# Side-chain recognition between a minibinder and gluconokinase

This site on gluconokinase poses a problem of mixed chemistry. A glycine-rich loop presents backbone amides, while nearby loops and helices set hydrophobic side chains among lysines and arginines. A binder must cover the nonpolar surfaces and compensate the polar groups it strips of water. The candidate here is a helical minibinder of 76 residues.

Target sequence: MIVVLMGVSGSGKSTIGTLLAQREGAVFADGDDYHPLANKEKMKAGQPLNDDDREPWLERLNVLLRDWLETGKSGVLACSALKEKYRETLSAHMPAGAVQFVLLEGSKELVASRLALRNHEFMNPGLLESQFKTLEDPDDALHVKNDRTPDEVVTEILTKLTK

Starting binder sequence: SNPDYAAMTAEELIEIAEFLLEIARELEFPSFELEEFERLLEEAKNSPPEERLRLAREAAEAFNHQIQVWMSEDGF

Co-folded model of the target and the binder:
Amino acid sequence: MIVVLMGVSGSGKSTIGTLLAQREGAVFADGDDYHPLANKEKMKAGQPLNDDDREPWLERLNVLLRDWLETGKSGVLACSALKEKYRETLSAHMPAGAVQFVLLEGSKELVASRLALRNHEFMNPGLLESQFKTLEDPDDALHVKNDRTPDEVVTEILTKLTK
Amino acid sequence: SNPDYAAMTAEELIEIAEFLLEIARELEFPSFELEEFERLLEEAKNSPPEERLRLAREAAEAFNHQIQVWMSEDGF
């Protein structure tokens, strides 16, 4: 079982991914840990990454997924693979169906409501809307709402993966 | 739009920075980013009074900027 768990910022990828891996005896990897040093330095400096920055990062993640396949490991990768071309890079040089993409949905309204509770105008809720538009139609992903307990969400993921 | 941090006290800016750090945790920022936020916040809190306002403002402004970058479509 090789799963890429996707979603916008705050969708629960790390929480759900860790629990899914634990229940399946799989390894868990957070995609953000695999950024090259140059990317981490840009991120600390408050500079956005572009596609040239993402390419070596996505290639490292592809190598990780291929290693899991070749060594017979099950694994869960948390990664905001927001664009189809990123997902193509992640699954490159792997058999069709070897990687299962799962989209965690929900949490935009929860984050927005927490921001509204603090009478501050420093957050721009439209930034979350931009991420949701990017993810609107992933072709080969299983869609799972993160609207229940982590255990219930993981159970739904596992049910959908076995069908 | 960003709040006008120039009119705030050091204590108000520290409260804003603490809130922004909570938001960054909920947005699932990478651990190396969260560690940097925590370091800057602790530096401001532990600074002498003559430095505290400047450091608190710098932390709040940096955290807000980083959150805006992270949430953009070109984010991580």

Every structure and every change in binding described here comes from prediction, not measurement. Each variant is made from, and compared with, the working design, meaning the best design so far.

## 1. Ile16Tyr and Phe76Tyr

The Ile16Tyr/Phe76Tyr variant is predicted to be affinity-reducing. In the starting binder, Ile16 on helix 1 rests against target Phe122, and the terminal Phe76 against target Met43 and Leu49. Both mutations bring a hydroxyl to a nonpolar contact, but the variant has no reliable pose to show whether either is responsible. Neither is kept.

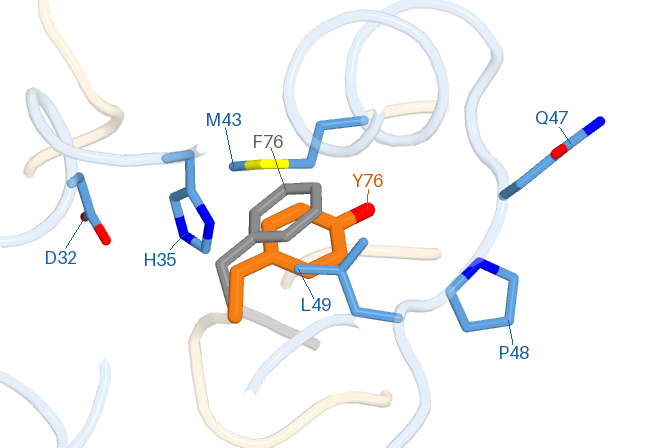
Binder Phe76Tyr, with the old side chain in gray, the new in orange, and target residues including Met43 and Leu49 in blue. Each close-up shows one of several predicted models, with close polar atoms joined by dashes; the discussion ignores those that don't recur across predictions.

## 2. Phe32Trp and Asn64Glu

Phe32Trp with Asn64Glu seems to diminish predicted affinity. Binder Phe32, on helix 2, lies against target Lys40, Met43 and Lys44, while Asn64, on helix 3, touches target Phe122. A larger ring may crowd the first site, or a carboxylate may suit the second poorly, though the new geometry is uncertain. The starting design stays.

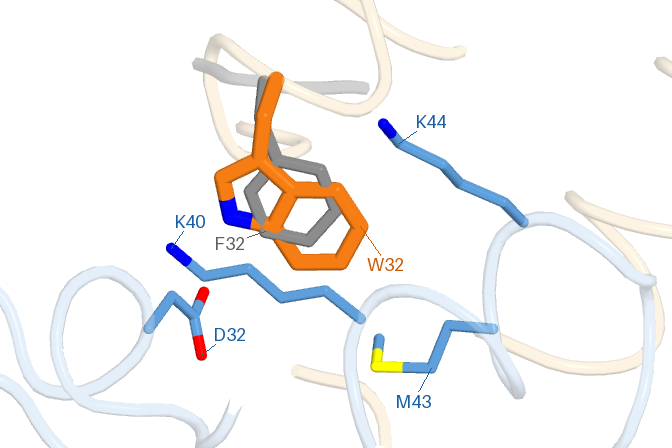
Binder Phe32Trp beside target Lys40, Met43 and Lys44.

## 3. Asn2Arg and Val69Ser

With Asn2Arg and Val69Ser, the binder is expected to hold the target more loosely. Its Asn2, in the opening loop, only grazes target Glu121, whereas Val69 on helix 3 covers target Gly46 and Pro48. Serine would offer less nonpolar surface there, a plausible cost that no dependable pose confirms. Both mutations are dropped.

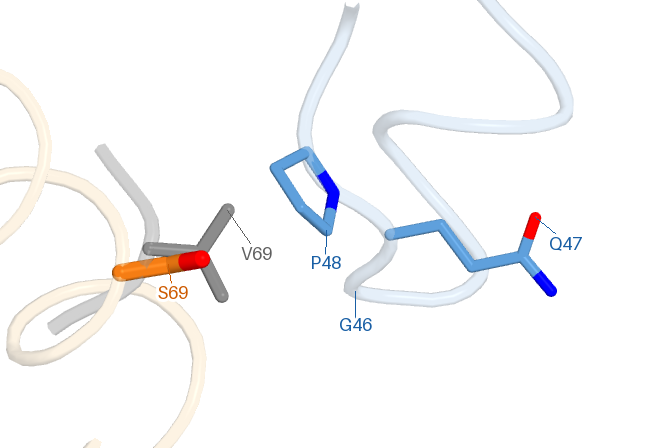
Binder Val69Ser, overlaid on the earlier pose, near target Gly46, Gln47 and Pro48.

## 4. Asn2Pro and Phe32Trp

Asn2Pro with Phe32Trp appears to impair modelled binding and is set aside. Proline restricts the binder's backbone near target Glu121, and tryptophan again enlarges the ring facing target Met43. The new contacts are unclear, but another loss with a different partner casts suspicion on the tryptophan.

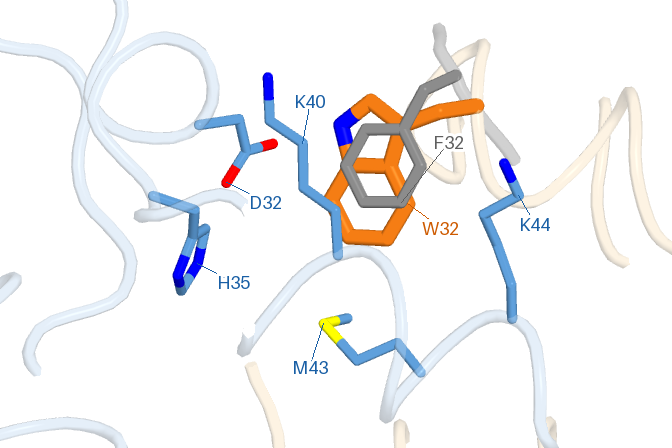
Binder Phe32Trp with target Asp32, His35, Lys40, Met43 and Lys44.

## 5. Leu27His and Phe32Trp

Leu27His with Phe32Trp is computed to be an affinity-reducing change. Binder Leu27, at the end of helix 1, contacts target Ser9 and Val111 and makes a backbone-to-backbone hydrogen bond with target Gly10. Histidine is flatter and more polar, but the variant cannot be placed reliably, and its effect is inseparable from the tryptophan's. Neither is retained.

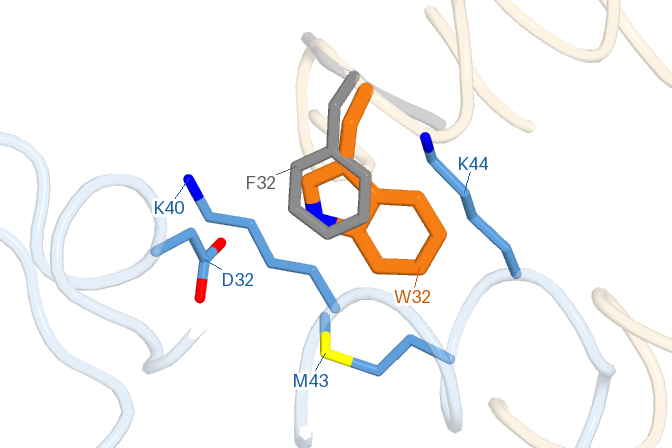
Binder Phe32Trp, overlaid on the earlier pose, near target Lys40, Met43 and Lys44.

## 6. Leu27Asn and Phe76Pro

Leu27Asn with Phe76Pro seems to lower predicted affinity. The binder gives up a leucine beside target Val111 and an aromatic ring beside target Met43 and Leu49. Reduced hydrophobic burial is a reasonable inference, although no well-defined complex emerges. The starting sequence remains the working design.

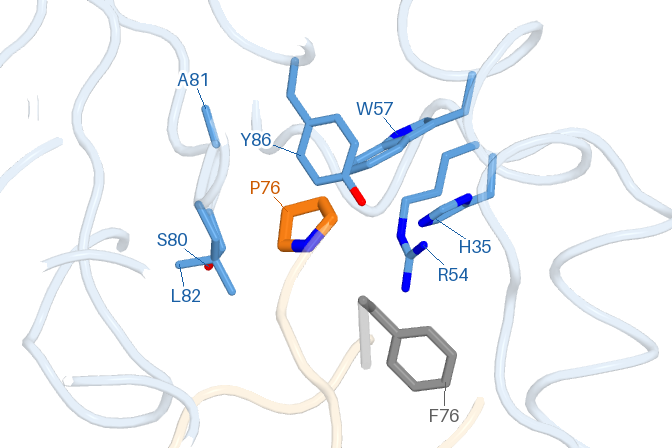
Binder Phe76Pro, overlaid on the earlier pose, near target His35, Arg54, Trp57 and Ser80.

## 7. Ile16Tyr and Glu33Val

With Ile16Tyr and Glu33Val, the binder is predicted to bind more tightly. Its Tyr16 keeps the contact with target Phe122, now ring against ring. On helix 2, Val33 still meets target Met43 but lacks the glutamate's hydrogen bond to the backbone of target Lys44. Elsewhere, binder Phe19 reaches target Asn119, and binder Trp70 loses its packing against target Ser9.

Valine may profit from covering methionine without having to desolvate a charge. Since Tyr16 also appeared in the unfavorable variant 1, its own contribution is unsettled. Both mutations enter the working design.

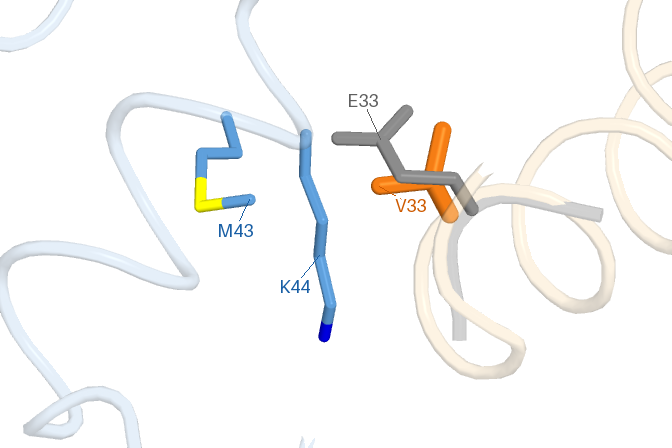
Binder Glu33Val beside target Met43 and Lys44.

## 8. Tyr16Phe and Phe32Lys

Tyr16Phe with Phe32Lys appears to impair predicted binding severely. The first removes only a hydroxyl near target Phe122, while the second puts a positive charge where the binder faces target Lys40 and Lys44. Repulsion and lost ring packing seem the likelier cause, though there is no trustworthy pose to check. The pair is discarded.

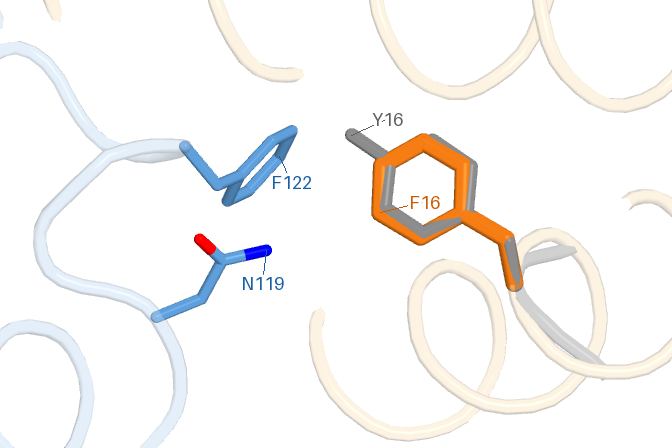
Binder Tyr16Phe, overlaid on the earlier pose, near target Asn119 and Phe122.

## 9. Ile23Tyr and Gln66Asn

In the modelled complex, Ile23Tyr with Gln66Asn is a strongly affinity-enhancing change. On binder helix 1, Ile23 touched only target Leu115, whereas Tyr23 spans target Leu115 and Met123. On helix 3, Asn66 preserves the glutamine's contact with target Gly46 and its hydrogen bond to the backbone of target Lys44, and adds one to the backbone of target Met43.

Binder Val33 also gains packing against target Lys44, and binder Met71 against target Gln131, while binder Phe19 and Trp70 release target Asn119 and Met43, respectively. The broader ring and the shorter amide may both improve the fit, and both are carried forward.

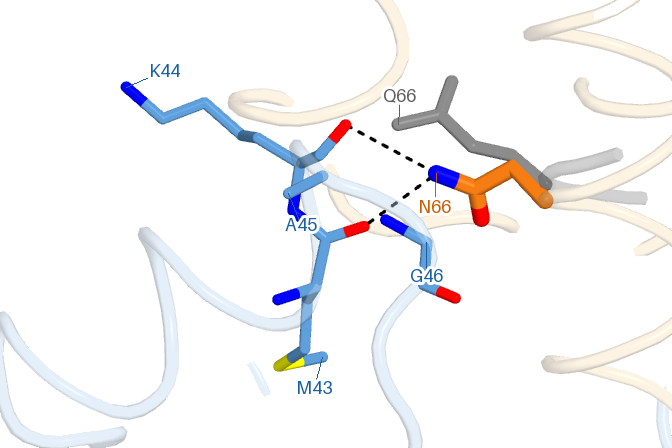
Binder Gln66Asn beside target Met43, Lys44, Ala45 and Gly46.

## 10. Phe32Ile and Met71Ile

Phe32Ile with Met71Ile seems to diminish computed affinity sharply. Binder Ile32 still touches target Lys40 and Lys44 but misses Met43. On helix 3, Ile71 adds contacts with target Leu127 and Leu128, yet loses the backbone hydrogen bond to target Gln131. Binder Glu28 also loses its hydrogen bond to the backbone of target Ser11. Shape evidently may matter more than hydrophobicity alone, and neither isoleucine is kept.

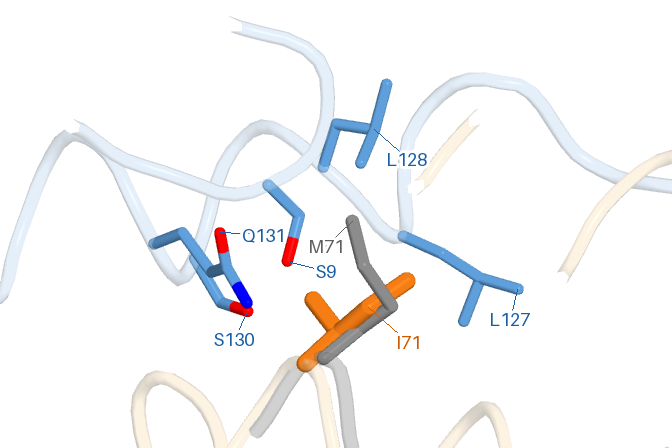
Binder Met71Ile near target Leu127, Leu128 and Gln131.

## 11. Tyr23Ile and Ala59Leu

With Tyr23Ile and Ala59Leu, the binder is predicted to bind more loosely. Its Ile23 retains target Leu115 but loses Met123, and its Met71 no longer packs against target Gln131. Position 59, on helix 3, makes no lasting target contact with either side chain. This supports a role for the tyrosine's reach, although Leu59 could affect the binder's fold. The working design is unchanged.

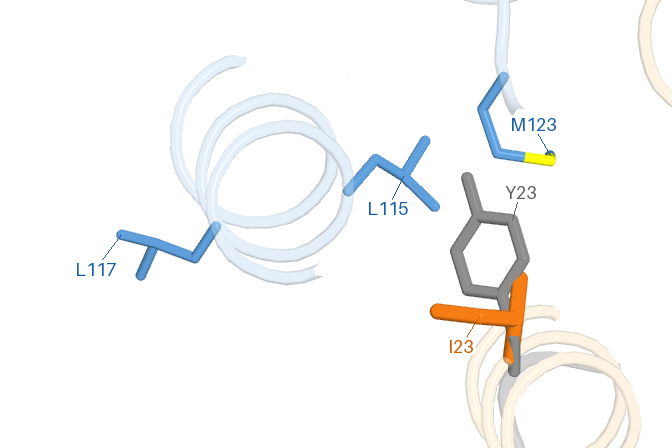
Binder Tyr23Ile near target Leu115, Leu117 and Met123.

## 12. Leu27Thr and Val69Tyr

Leu27Thr with Val69Tyr appears to weaken modelled binding. Binder position 27 trades target Ser9 and Leu115 for Gly10 and Val111, with a backbone hydrogen bond to Gly10. Binder Tyr69 covers target Gly46 as well as Pro48. However, binder Glu28 loses its hydrogen bonds to the backbone of target Gly10 and Ser11, which may outweigh the added packing. The pair is not adopted.

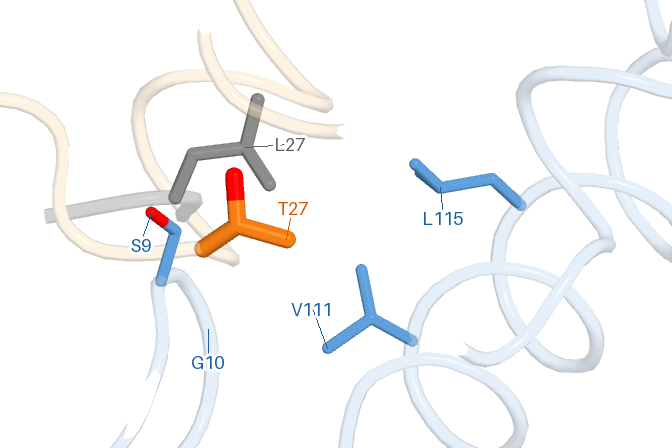
Binder Leu27Thr among target Ser9, Gly10, Val111 and Leu115.

## 13. Tyr23Leu and Phe32Glu

The Tyr23Leu/Phe32Glu variant is predicted to be strongly affinity-reducing and is dropped. It removes the binder's rings from target Leu115 and Met123 and from target Lys40, Met43 and Lys44, and yields no credible pose. Glutamate might seem suited to the lysines, but variants with either charge at position 32 fare badly, suggesting that this patch favors nonpolar contact.

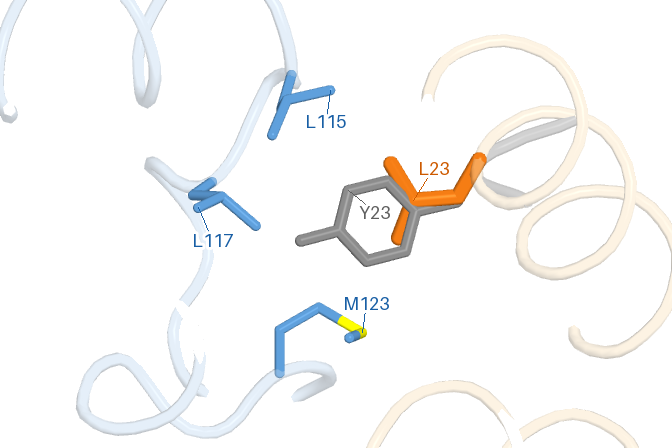
Binder Tyr23Leu, overlaid on the earlier pose, near target Leu115 and Met123.

## 14. Glu28Lys and Phe32Trp

Glu28Lys with Phe32Trp seems to diminish predicted affinity greatly. Binder Glu28, in the loop after helix 1, hydrogen-bonds to the target backbone from Gly10 through Ser14 and forms a salt bridge with target Lys13. Such a nest of amides suits an anion, and lysine cannot accept those bonds. Charge reversal probably contributes, but the pose is unresolved and the tryptophan is already suspect. Neither mutation is kept.

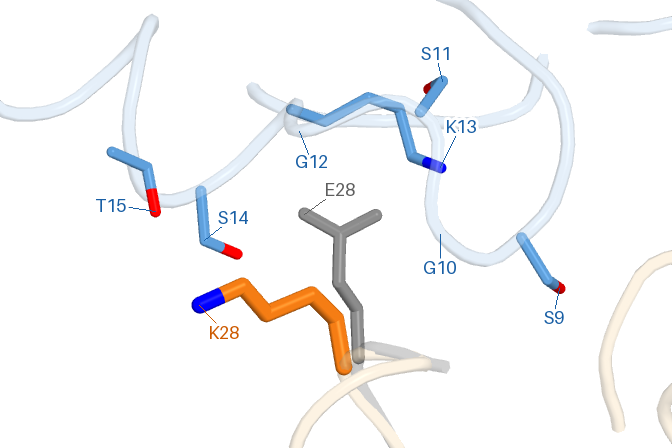
Binder Glu28Lys, overlaid on the earlier pose, beside target Ser9 through Thr15.

## 15. Leu20Gln and Glu36Asp

With Leu20Gln and Glu36Asp, looser binding is expected. On binder helix 1, Leu20 brushes target Met123, whereas Gln20 finds no steady partner. On helix 2, Asp36 touches target Lys44 just as the glutamate did. These small contact changes do not explain the loss, and the working design stands.

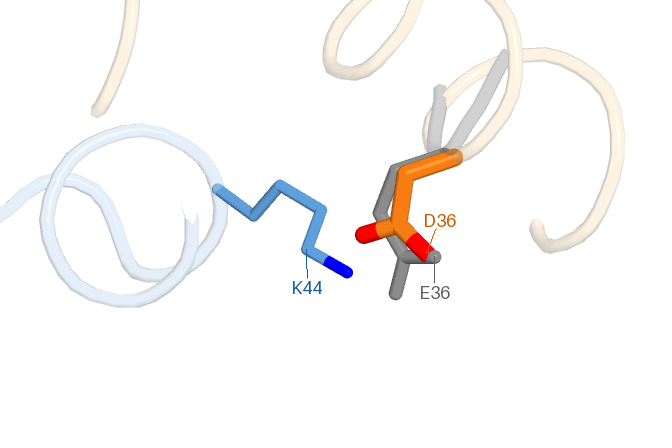
Binder Glu36Asp beside target Lys44.

## 16. Ser72Thr and Glu73Tyr

Ser72Thr with Glu73Tyr appears to have essentially no effect on predicted binding. In the binder's tail, position 72 shifts from skimming target Gln131 to skimming Leu127 and Ser130. Position 73 exchanges faint contacts with target Arg54 and Thr134 for packing against Pro48. The tail seems tolerant here, but the pair brings no advantage and is left out.

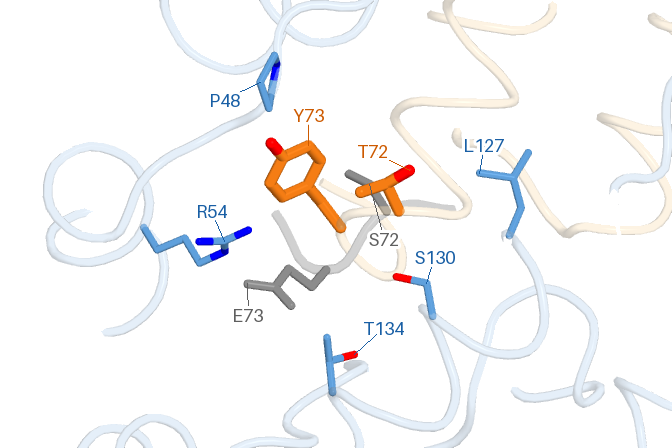
Binder Ser72Thr and Glu73Tyr near target Pro48, Arg54, Leu127 and Ser130.

## 17. Trp70Arg and Met71Ser

Trp70Arg with Met71Ser is computed to reduce affinity steeply. At the end of binder helix 3, Trp70 hydrogen-bonds to target Ser9, Met71 lies against target Gln131, and both make backbone hydrogen bonds to that glutamine. Losing their nonpolar bulk may unseat this end of the helix, though the variant's placement is uncertain. Both original residues stay.

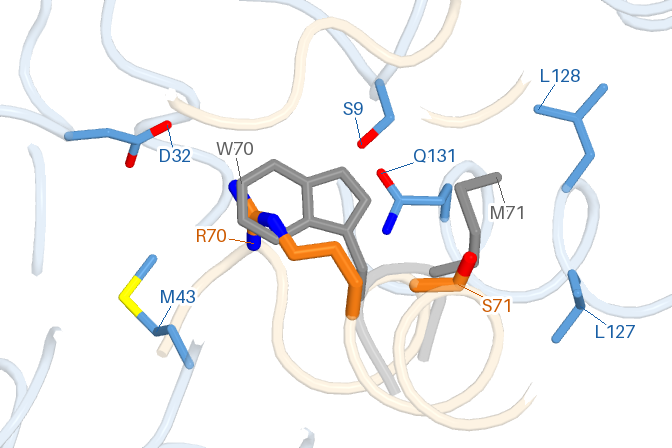
Binder Trp70Arg and Met71Ser, overlaid on the earlier pose, near target Ser9, Leu127 and Gln131.

## 18. Asn2Arg and Phe76Glu

Asn2Arg with Phe76Glu seems to leave predicted affinity intact. Binder position 2 has no stable target contact before or after. Where binder Phe76 made a backbone hydrogen bond to target Arg54, Glu76 forms a salt bridge with it, plus a hydrogen bond to target His35 and a backbone hydrogen bond to target Ser80. Desolvation and the nearby like charge of target Asp32 may offset these gains. The working design is retained.

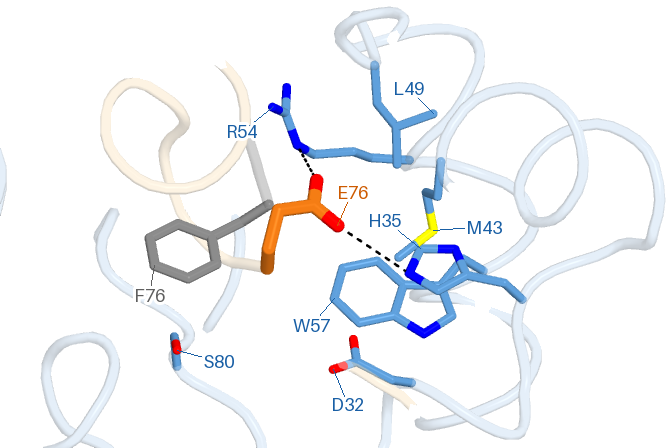
Binder Phe76Glu among target Asp32, His35, Arg54 and Ser80.

## What the site asks of a binder

The best design is variant 9, which carries Ile16Tyr, Ile23Tyr, Glu33Val and Gln66Asn. It is predicted to bind far better than the start, with a confidently modelled interface.

Final binder sequence: SNPDYAAMTAEELIEYAEFLLEYARELEFPSFVLEEFERLLEEAKNSPPEERLRLAREAAEAFNHNIQVWMSEDGF

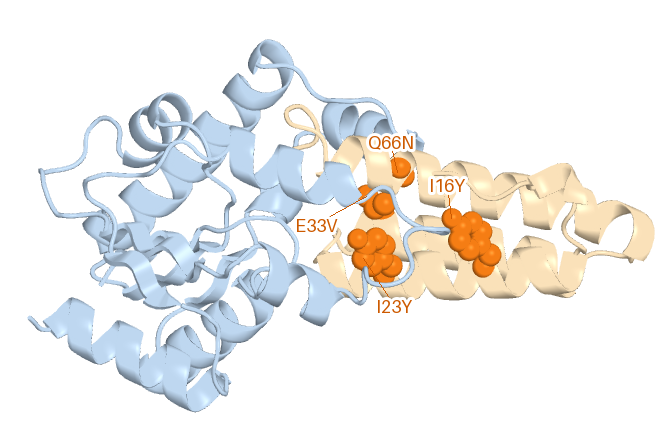
The whole final complex, with the target in pale blue, the binder in pale orange, and side chains that differ from the start as orange spheres.

Because the mutations come in pairs, preferences at single positions remain inferences. For polar recognition, the predictions favor a carboxylate at binder position 28, facing the target's Gly10–Ser14 backbone, and a short amide at 66, facing the backbone of target Met43 and Lys44.

For packing, they favor phenylalanine at binder position 32 and a small nonpolar residue at 33 against target Met43 and its neighboring lysines. They also favor tyrosine at 23 across target Leu115 and Met123 and, less certainly, tyrosine at 16 against target Phe122. Binder Leu27, Val69, Trp70 and Met71 are best preserved, while tail positions 72, 73 and 76 allow some variation.

The predictions argue against a positive charge at binder position 28, polar replacements at 27, aliphatic side chains at 23, and the joint loss of Trp70 and Met71. Every variant that replaces binder Phe32, whether with a larger, branched or charged residue, is predicted to bind less well.